# Shaping a helical minibinder against a YidB family protein

A phenylalanine, the penultimate residue of its chain, marks one edge of the binding site on this YidB family protein from Betaproteobacteria. The site is mostly helical, with leucines, isoleucines and glycines among polar neighbors. The binder has 65 residues and meets it with two helices.

Target sequence: MSFFDDALNLVKNQVSDESGTQSGVIGAIGELLNNSETGGLAGLVSKLQQGGLGEAVNSWVGTGNNQSVTASALQAALGSETVQALASKVGISPEMLSTGLAQMLPNAVDQLTPNGEVPSGDLLSQGMSMLQSKLFG

Starting binder sequence: SRKKRVQEIINLYYLYLVLMKFKYERELEKAEKAGDKKLAKEIEKKFKRMFKRSHKRFLKKLRSQ

Computed backbone of the complex, before any changes:
Amino acid sequence: MSFFDDALNLVKNQVSDESGTQSGVIGAIGELLNNSETGGLAGLVSKLQQGGLGEAVNSWVGTGNNQSVTASALQAALGSETVQALASKVGISPEMLSTGLAQMLPNAVDQLTPNGEVPSGDLLSQGMSMLQSKLFG
Amino acid sequence: SRKKRVQEIINLYYLYLVLMKFKYERELEKAEKAGDKKLAKEIEKKFKRMFKRSHKRFLKKLRSQ
């Protein structure tokens, strides 16, 4: 509710996504990183590993090609309650969120782990610093 | 391809702004709960400047692709 809503809308128009699905999915990734209950990126990685997606997640963090995951496997690993809550917050269906996360999360994790390591600690500040370094170098 | 690189930059920048919004909201909430209206205004000014600078760099990055 502030100048940030205007700023986000300005950039959202450049996200190639007429249905709002990609911008919603990016918003959900931000929510996952902001949520202290999940432990941010490290907690997300751990949750996916515990959900049977360890090999895929390790490929996202490591060097080389990212292995894909299905929307249903991702939803199972995150838990339907988590997916439903995120989908509600960003204004898309749980099915669209699961599908979008399956498509976008591998690259997002890869970009947030540039040294092949999952950061711990204050993930908002660390995530911002990593993205700033990746974007602006 | 160039189109893929540009879309990735846009998506990463949008994520960056989402995180900046969350950090702003956390800092602002702490100042408001403490009743420190001067600090709250300083935080808003800080984040407005941060966005303005970052957006200029983002547009320059897009143009260089």
């Amino acid at each position: 509710m502030s100048f940030f809503d205007d700023a986000l809308n300005l950039v959202k128009n450049q996200v190639s996504d007429e249905s709002g699905t990609q911008s919603g999915v990016i918003g959900a990734i931000g929510e996952l990183l902001n949520n202290s209950e999940t432990g941010g990126l490290a907690g997300l990685v751990s949750k996916l590993q515990q959900g049977g997606l360890g090999e895929a997640v390790n490929s996202w963090v490591g060097t080389g090609n990212n292995q894909s995951v299905t929307a249903s496997a991702l939803q199972a690993a995150l838990g339907s309650e988590t997916v439903q809550a995120l989908a509600s917050k960003v204004g898309i269906s749980p099915e669209m969120l699961s599908t979008g996360l399956a498509q976008m999360l591998p690259n997002a994790v890869d970009q947030l782990t540039p040294n092949g390591e999952v950061p711990s600690g204050d993930l908002l500040s660390q995530g911002m610093s990593m993205l700033q370094s990746k974007l602006f170098g | 391809s160039r189109k893929k690189r540009v879309q990735e930059i846009i998506n990463l920048y949008y994520l960056y702004l989402v995180l900046m919004k969350f950090k702003y909201e956390r800092e602002l909430e702490k100042a408001e709960k403490a009743g420190d209206k001067k600090l709250a205004k300083e935080i808003e000014k800080k984040f407005k400047r941060m966005f303005k600078r970052s957006h200029k760099r983002f547009l320059k990055k897009l143009r260089s692709q």

All structures and outcomes here are computational predictions, and none comes from an assay. Substitutions always refer to the binder. Each mutant is built on and compared with the baseline, the best design up to that point.

## E8S+F22N+F58V

In the binder's first helix, E8 hydrogen bonds to target N107, and F22 lies across target G30, E31, N34 and L124. In the second, F58 rests against target F136. With all three substitutions, binding is expected to decrease sharply.

S8 has no lasting partner, N22 loses target G30 and E31, and V58 still reaches target F136. Removing a ring from above a glycine plausibly leaves a gap, but any of the substitutions could contribute.

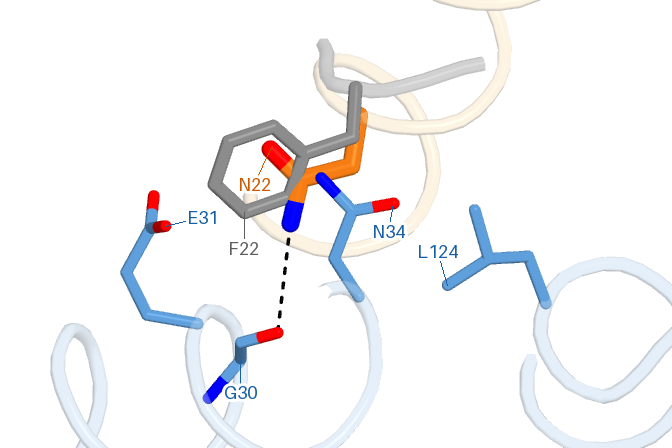
F22N beside target G30, E31, N34 and L124, with the old side chain gray, the new one orange and target residues blue. The close-ups each come from a single predicted structure, whose polar contacts are dashed; only those that persist from model to model count as bonds in the text.

## K46E+H55Y+F58Y

All three lie in the second helix: K46 has no stable target partner, H55 touches target L10, and F58 meets target F136. Versus the baseline, this mutant is predicted to bind about equally well.

E46 remains unengaged. Both tyrosines keep the old contacts and hydrogen bond to target Q14, while Y55 adds target V11. The new bonds may merely repay the cost of taking polar groups out of water.

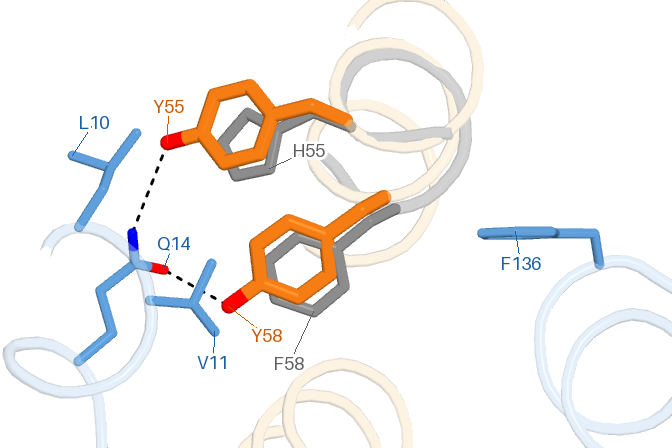
H55Y and F58Y with target L10, V11, Q14 and F136.

## L15V

Binder L15, in the first helix, sits among target I26, I29 and L131. Predicted engagement of the target wanes with L15V.

Valine loses target I29, and binder N11, R26 and H55 also give up contacts. The shorter side chain probably underfills this hydrophobic pocket.

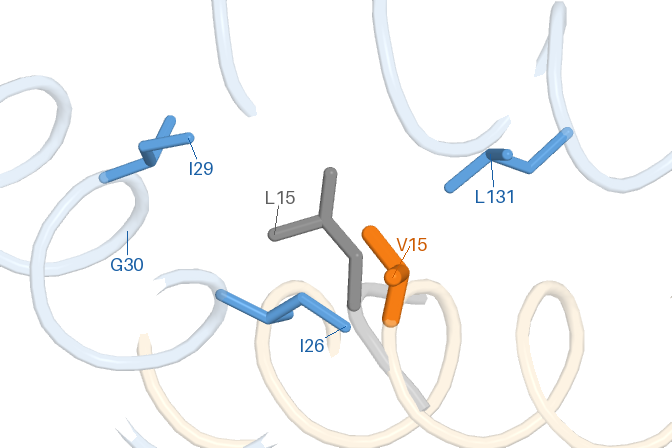
L15V with target I26, I29, G30 and L131.

## I9L+L17M+F47N

In the first helix, I9 grazes target L135 and L17 touches target V11; in the second, F47 covers target F3 and F4. Together, the substitutions yield a binder predicted to be looser.

L9 stays marginal, M17 spreads to target A7 and L8, and N47 loses target F3. Hydrogen bonds from binder K23 and K61 also disappear. No single cause is isolated, but methionine's wider reach does not rescue the combination.

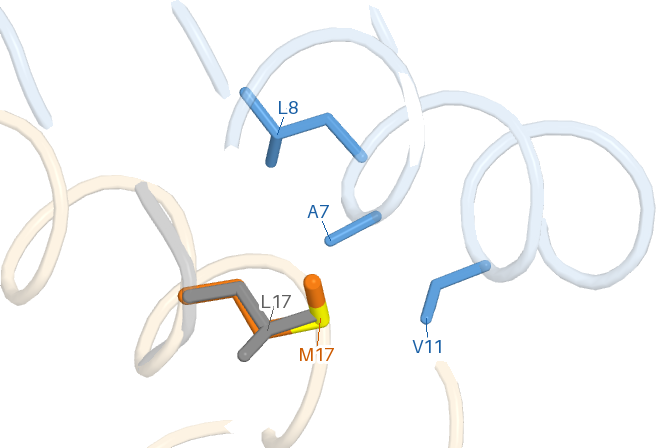
L17M with target A7, L8 and V11.

## L19M+E44H+F47V

Binder L19 contacts target L33, L124, G127 and M128. Binder E44 touches target F3, and F47 both F3 and F4. The model suggests that this mutant leaves affinity lower than before.

M19 loses target M128, H44 only brushes target M1, and V47 retains both phenylalanines. Poorer packing at 19 or 44 could be responsible, though the effects cannot be separated.

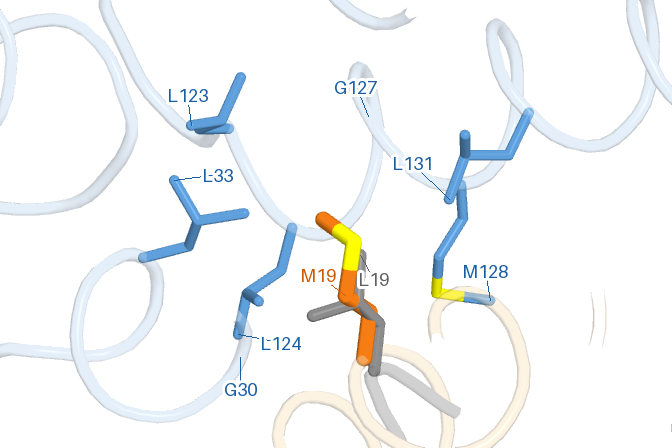
L19M with target G30, L33, L123, L124, G127, M128 and L131.

## F58T

Binder F58 pairs its ring with target F136. Under F58T, predicted affinity moves downward.

Threonine scarcely reaches that ring. Binder S54 picks up the contact, but K61 loses its hydrogen bond to the backbone of target L135. Since tyrosine was tolerated in combination, a large aromatic side chain seems to suit this position.

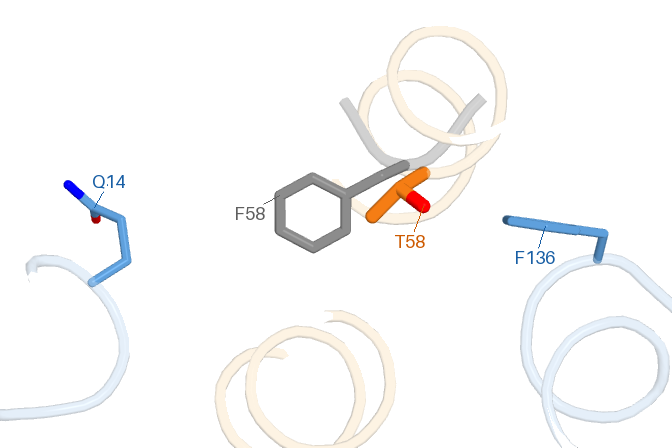
F58T with target Q14 and F136.

## F58P

The same binder phenylalanine, facing target F136 from the second helix, now becomes proline. Binding is expected to fall far below the baseline.

P58 touches target Q132 and F136, while binder L12, Y24 and H55 lose contacts. Proline lacks the backbone NH that a helix needs, so distortion probably compounds the loss of the ring.

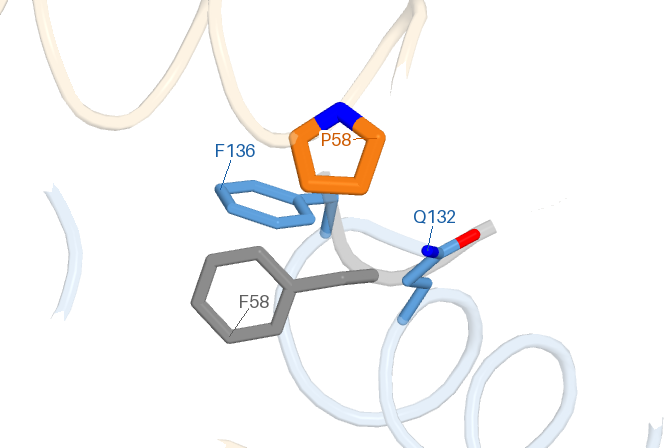
F58P with target Q132 and F136, the old binder overlaid on the new pose.

## H55Y

Binder H55, which touches target L10, is now replaced on its own. Against the baseline, H55Y is predicted to bind about as well.

Tyrosine again adds target V11 and a hydrogen bond to target Q14. That bond may be too exposed to water to offer a net gain.

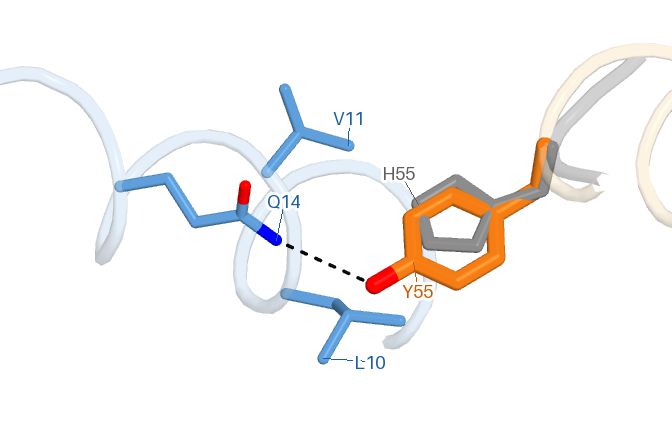
H55Y with target L10, V11 and Q14.

## I10T+V18I+K23Y

Along the first helix, I10 touches target Q14 and V15, and V18 skims target L8, G27 and G30. Binder K23 hydrogen bonds to target S125 and leans on target M128. Modelled engagement persists essentially unchanged in this mutant.

T10 keeps its partners, I18 reaches target I26, and Y23 lies over target L124, S125 and M128. Binder L19 meanwhile loses target L124 and M128, so gains and losses may cancel.

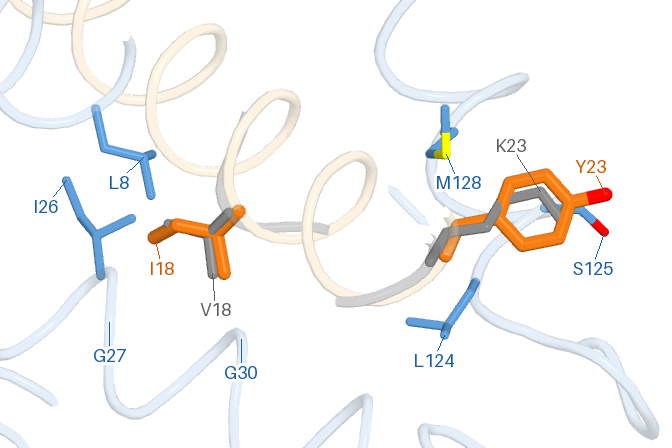
K23Y and V18I with target L8, I26, G27, G30, L124, S125 and M128.

## Y24R

Binder Y24, late in the first helix, touches target F3 and F4. Y24R yields a binder predicted to be roughly equivalent to the baseline.

Arginine keeps target F4, and binder F51 takes over target F3, although the salt bridge from binder K21 to target D5 disappears. Neighboring side chains appear able to share this aromatic patch.

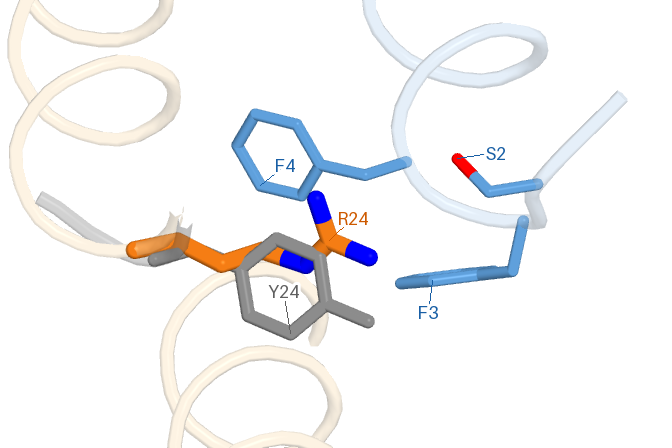
Y24R with target S2, F3 and F4.

## L15F

Binder L15 occupies the pocket lined by target I26, I29 and L131. The model suggests that L15F leaves affinity higher than before.

Phenylalanine keeps those partners and extends to target L33. Valine, leucine and phenylalanine thus rank in order of size, suggesting that the pocket had nonpolar space to fill. L15F enters the baseline.

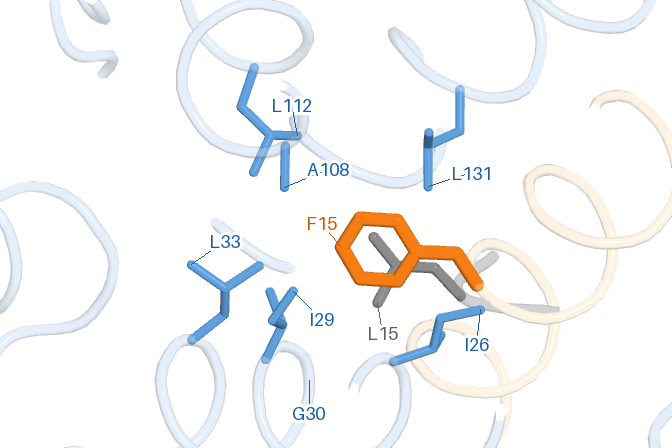
L15F with target I26, I29, G30, L33, A108, L112 and L131.

## V18N

Binder V18 makes only glancing contact with target L8, G27 and G30. Under V18N, computed affinity drops.

Asparagine is similarly marginal, near target L8, I26 and G27, so the contacts explain little. Its amide may be partly buried without a hydrogen bond partner, a cost that valine and isoleucine avoid.

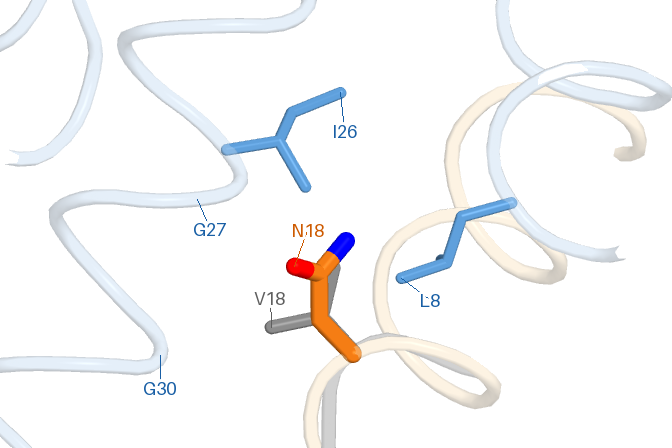
V18N with target L8, I26, G27 and G30.

## Q7L

In the current baseline, Q7, early in the first helix, touches target loop residue S16 and hydrogen bonds to its backbone. With Q7L, binding is expected to stay about level.

Leucine still touches target S16 but cannot form the bond, and binder N11 loses its own to target Q22. These peripheral bonds seem to contribute little.

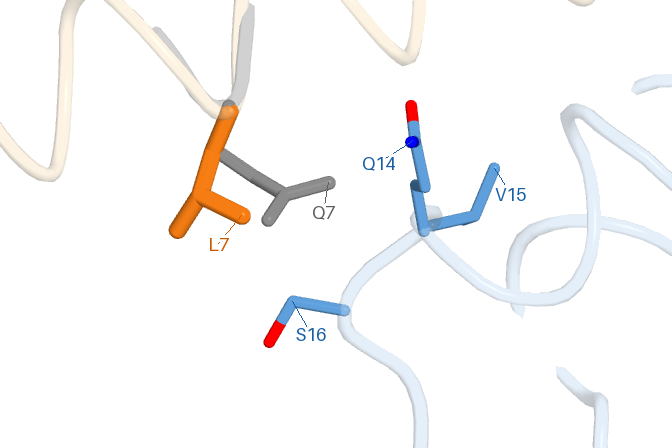
Q7L with target Q14, V15 and S16.

## L12M

Binder L12, in the first helix, rests against target L135. Compared with the baseline, L12M is predicted to bind similarly.

Methionine retains that contact and adds target K134. Either nonpolar side chain apparently covers this spot adequately.

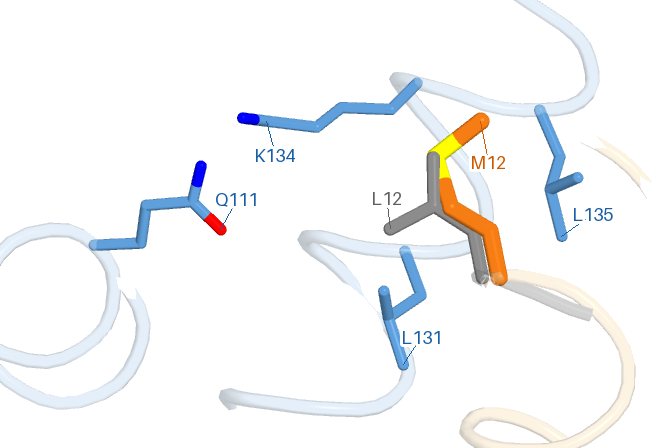
L12M with target Q111, L131, K134 and L135.

## L17V

Binder L17 contacts target V11 from the middle of the first helix. Predicted engagement intensifies with L17V.

Valine meets target F4 and L8 instead, while binder F15 gains target A108 and binder F51 gains target L10. A few other contacts lapse. The smaller side chain may let the helices settle more closely, consistent with the poorer result for the mutant containing M17. L17V joins L15F in the baseline.

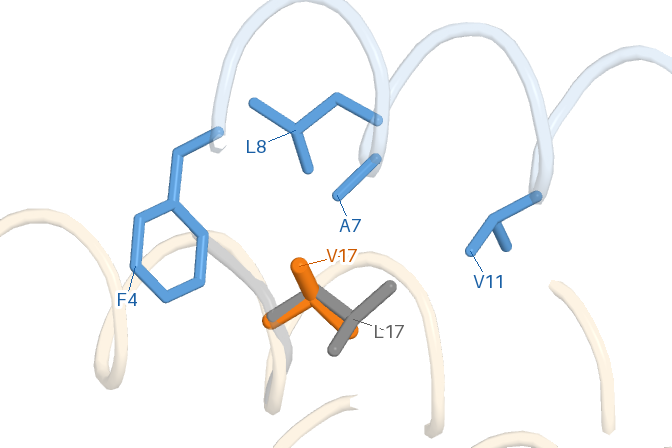
L17V with target F4, A7, L8 and V11.

## I10T+K23Y+F47G

Binder I10 touches target Q14 and V15, and binder F47 touches target F4. Binder K23 now forms a salt bridge with target D122, hydrogen bonds to target S125, and contacts target L124 and M128. Applied together, the substitutions yield a binder predicted to be tighter.

T10 keeps target V15, Y23 covers target L124, S125 and M128, and G47 hardly reaches target F3 or F4. Binder R26 trades its hydrogen bonds with target N34 for the salt bridge to D122; binder E25 bonds to target S2, and binder M50 meets target M128.

This rearrangement may explain the gain, but no substitution can claim it alone: Y23 appeared earlier in a neutral mutant, and smaller residues at 47 in less favorable ones. All three are carried forward.

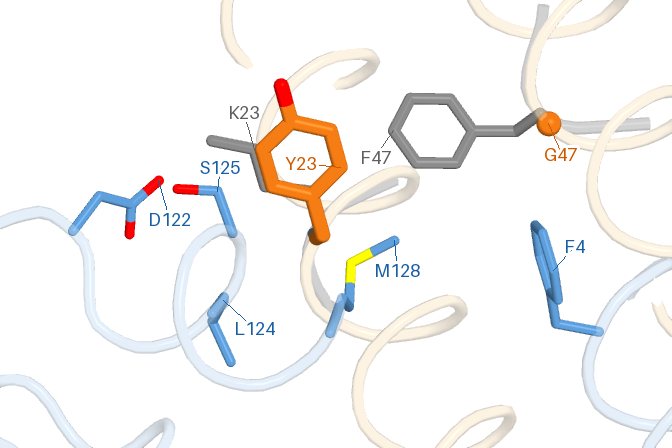
K23Y and F47G with target F4, D122, L124, S125 and M128.

## T10I

Binder T10, touching target V15, reverts to isoleucine. The model suggests that affinity remains about where it was.

Isoleucine makes the same contact. The preceding gain therefore probably comes from K23Y, F47G or both. The baseline keeps threonine.

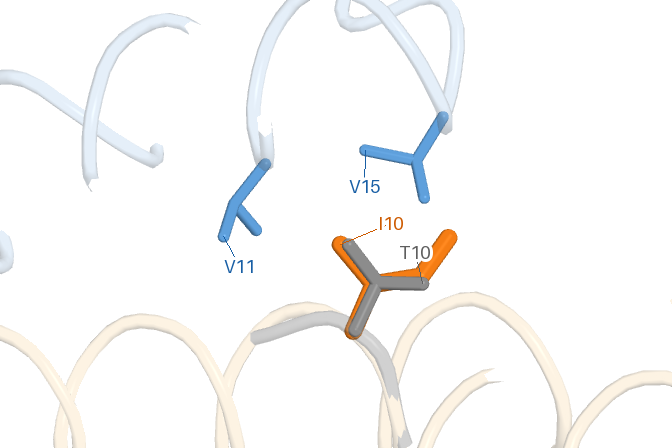
T10I with target V11 and V15.

## V18P

Binder V18 now rests against target L8. Under V18P, predicted affinity falls steeply.

The mutant cannot be placed reliably on the target, so its contacts are unknown. Proline probably disrupts the middle of the helix that carries most of the interface.

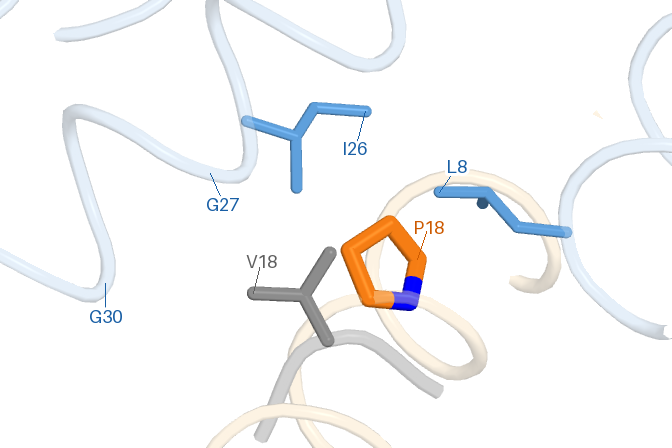
V18P with target L8, I26, G27 and G30.

## The resulting binder

The best design is I10T+L15F+L17V+K23Y+F47G. It is predicted to bind far better than the starting binder, with a confidently modelled interface.

Final binder sequence: SRKKRVQEITNLYYFYVVLMKFYYERELEKAEKAGDKKLAKEIEKKGKRMFKRSHKRFLKKLRSQ

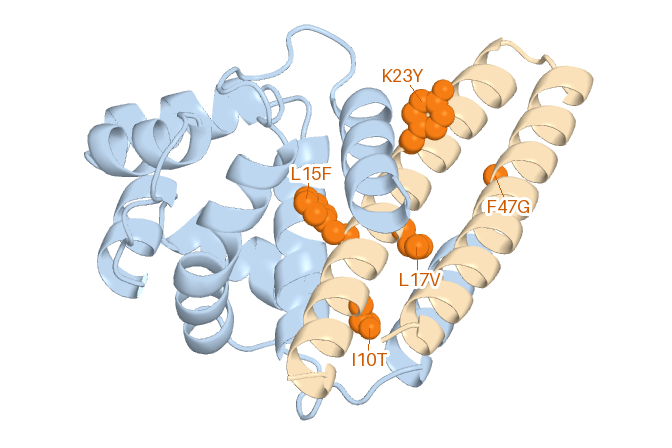
The whole final complex, with the target pale blue, the binder pale orange and side chains differing from the start as orange spheres.

## What this target wants from a binder

The predictions favor an unbroken first helix with a well-fitted nonpolar face. Position 15 does best with phenylalanine, which finally reaches target I26, I29, L33, A108, L112 and L131. Position 17 prefers the compact valine beside target L8, and position 18 suits a modest nonpolar residue. Binder Y13, Y14 and Y16 contact much of the surrounding surface, although they were never varied.

Leucine at 19 and phenylalanine at 22, over target G127 and G30 respectively, are sensible to keep, though both were replaced only in combinations. Tyrosine at 23 with glycine at 47 is favored as a pair. On the second helix, position 58 appears to need an aromatic ring near target Q14 and F136.

Positions 7, 10, 12, 24 and 55 tolerate the alternatives tried, and extra hydrogen bonds to target Q14 bring no predicted benefit. The predictions argue against shrinking 15 or 58, putting a polar amide at 18, or introducing proline within either helix.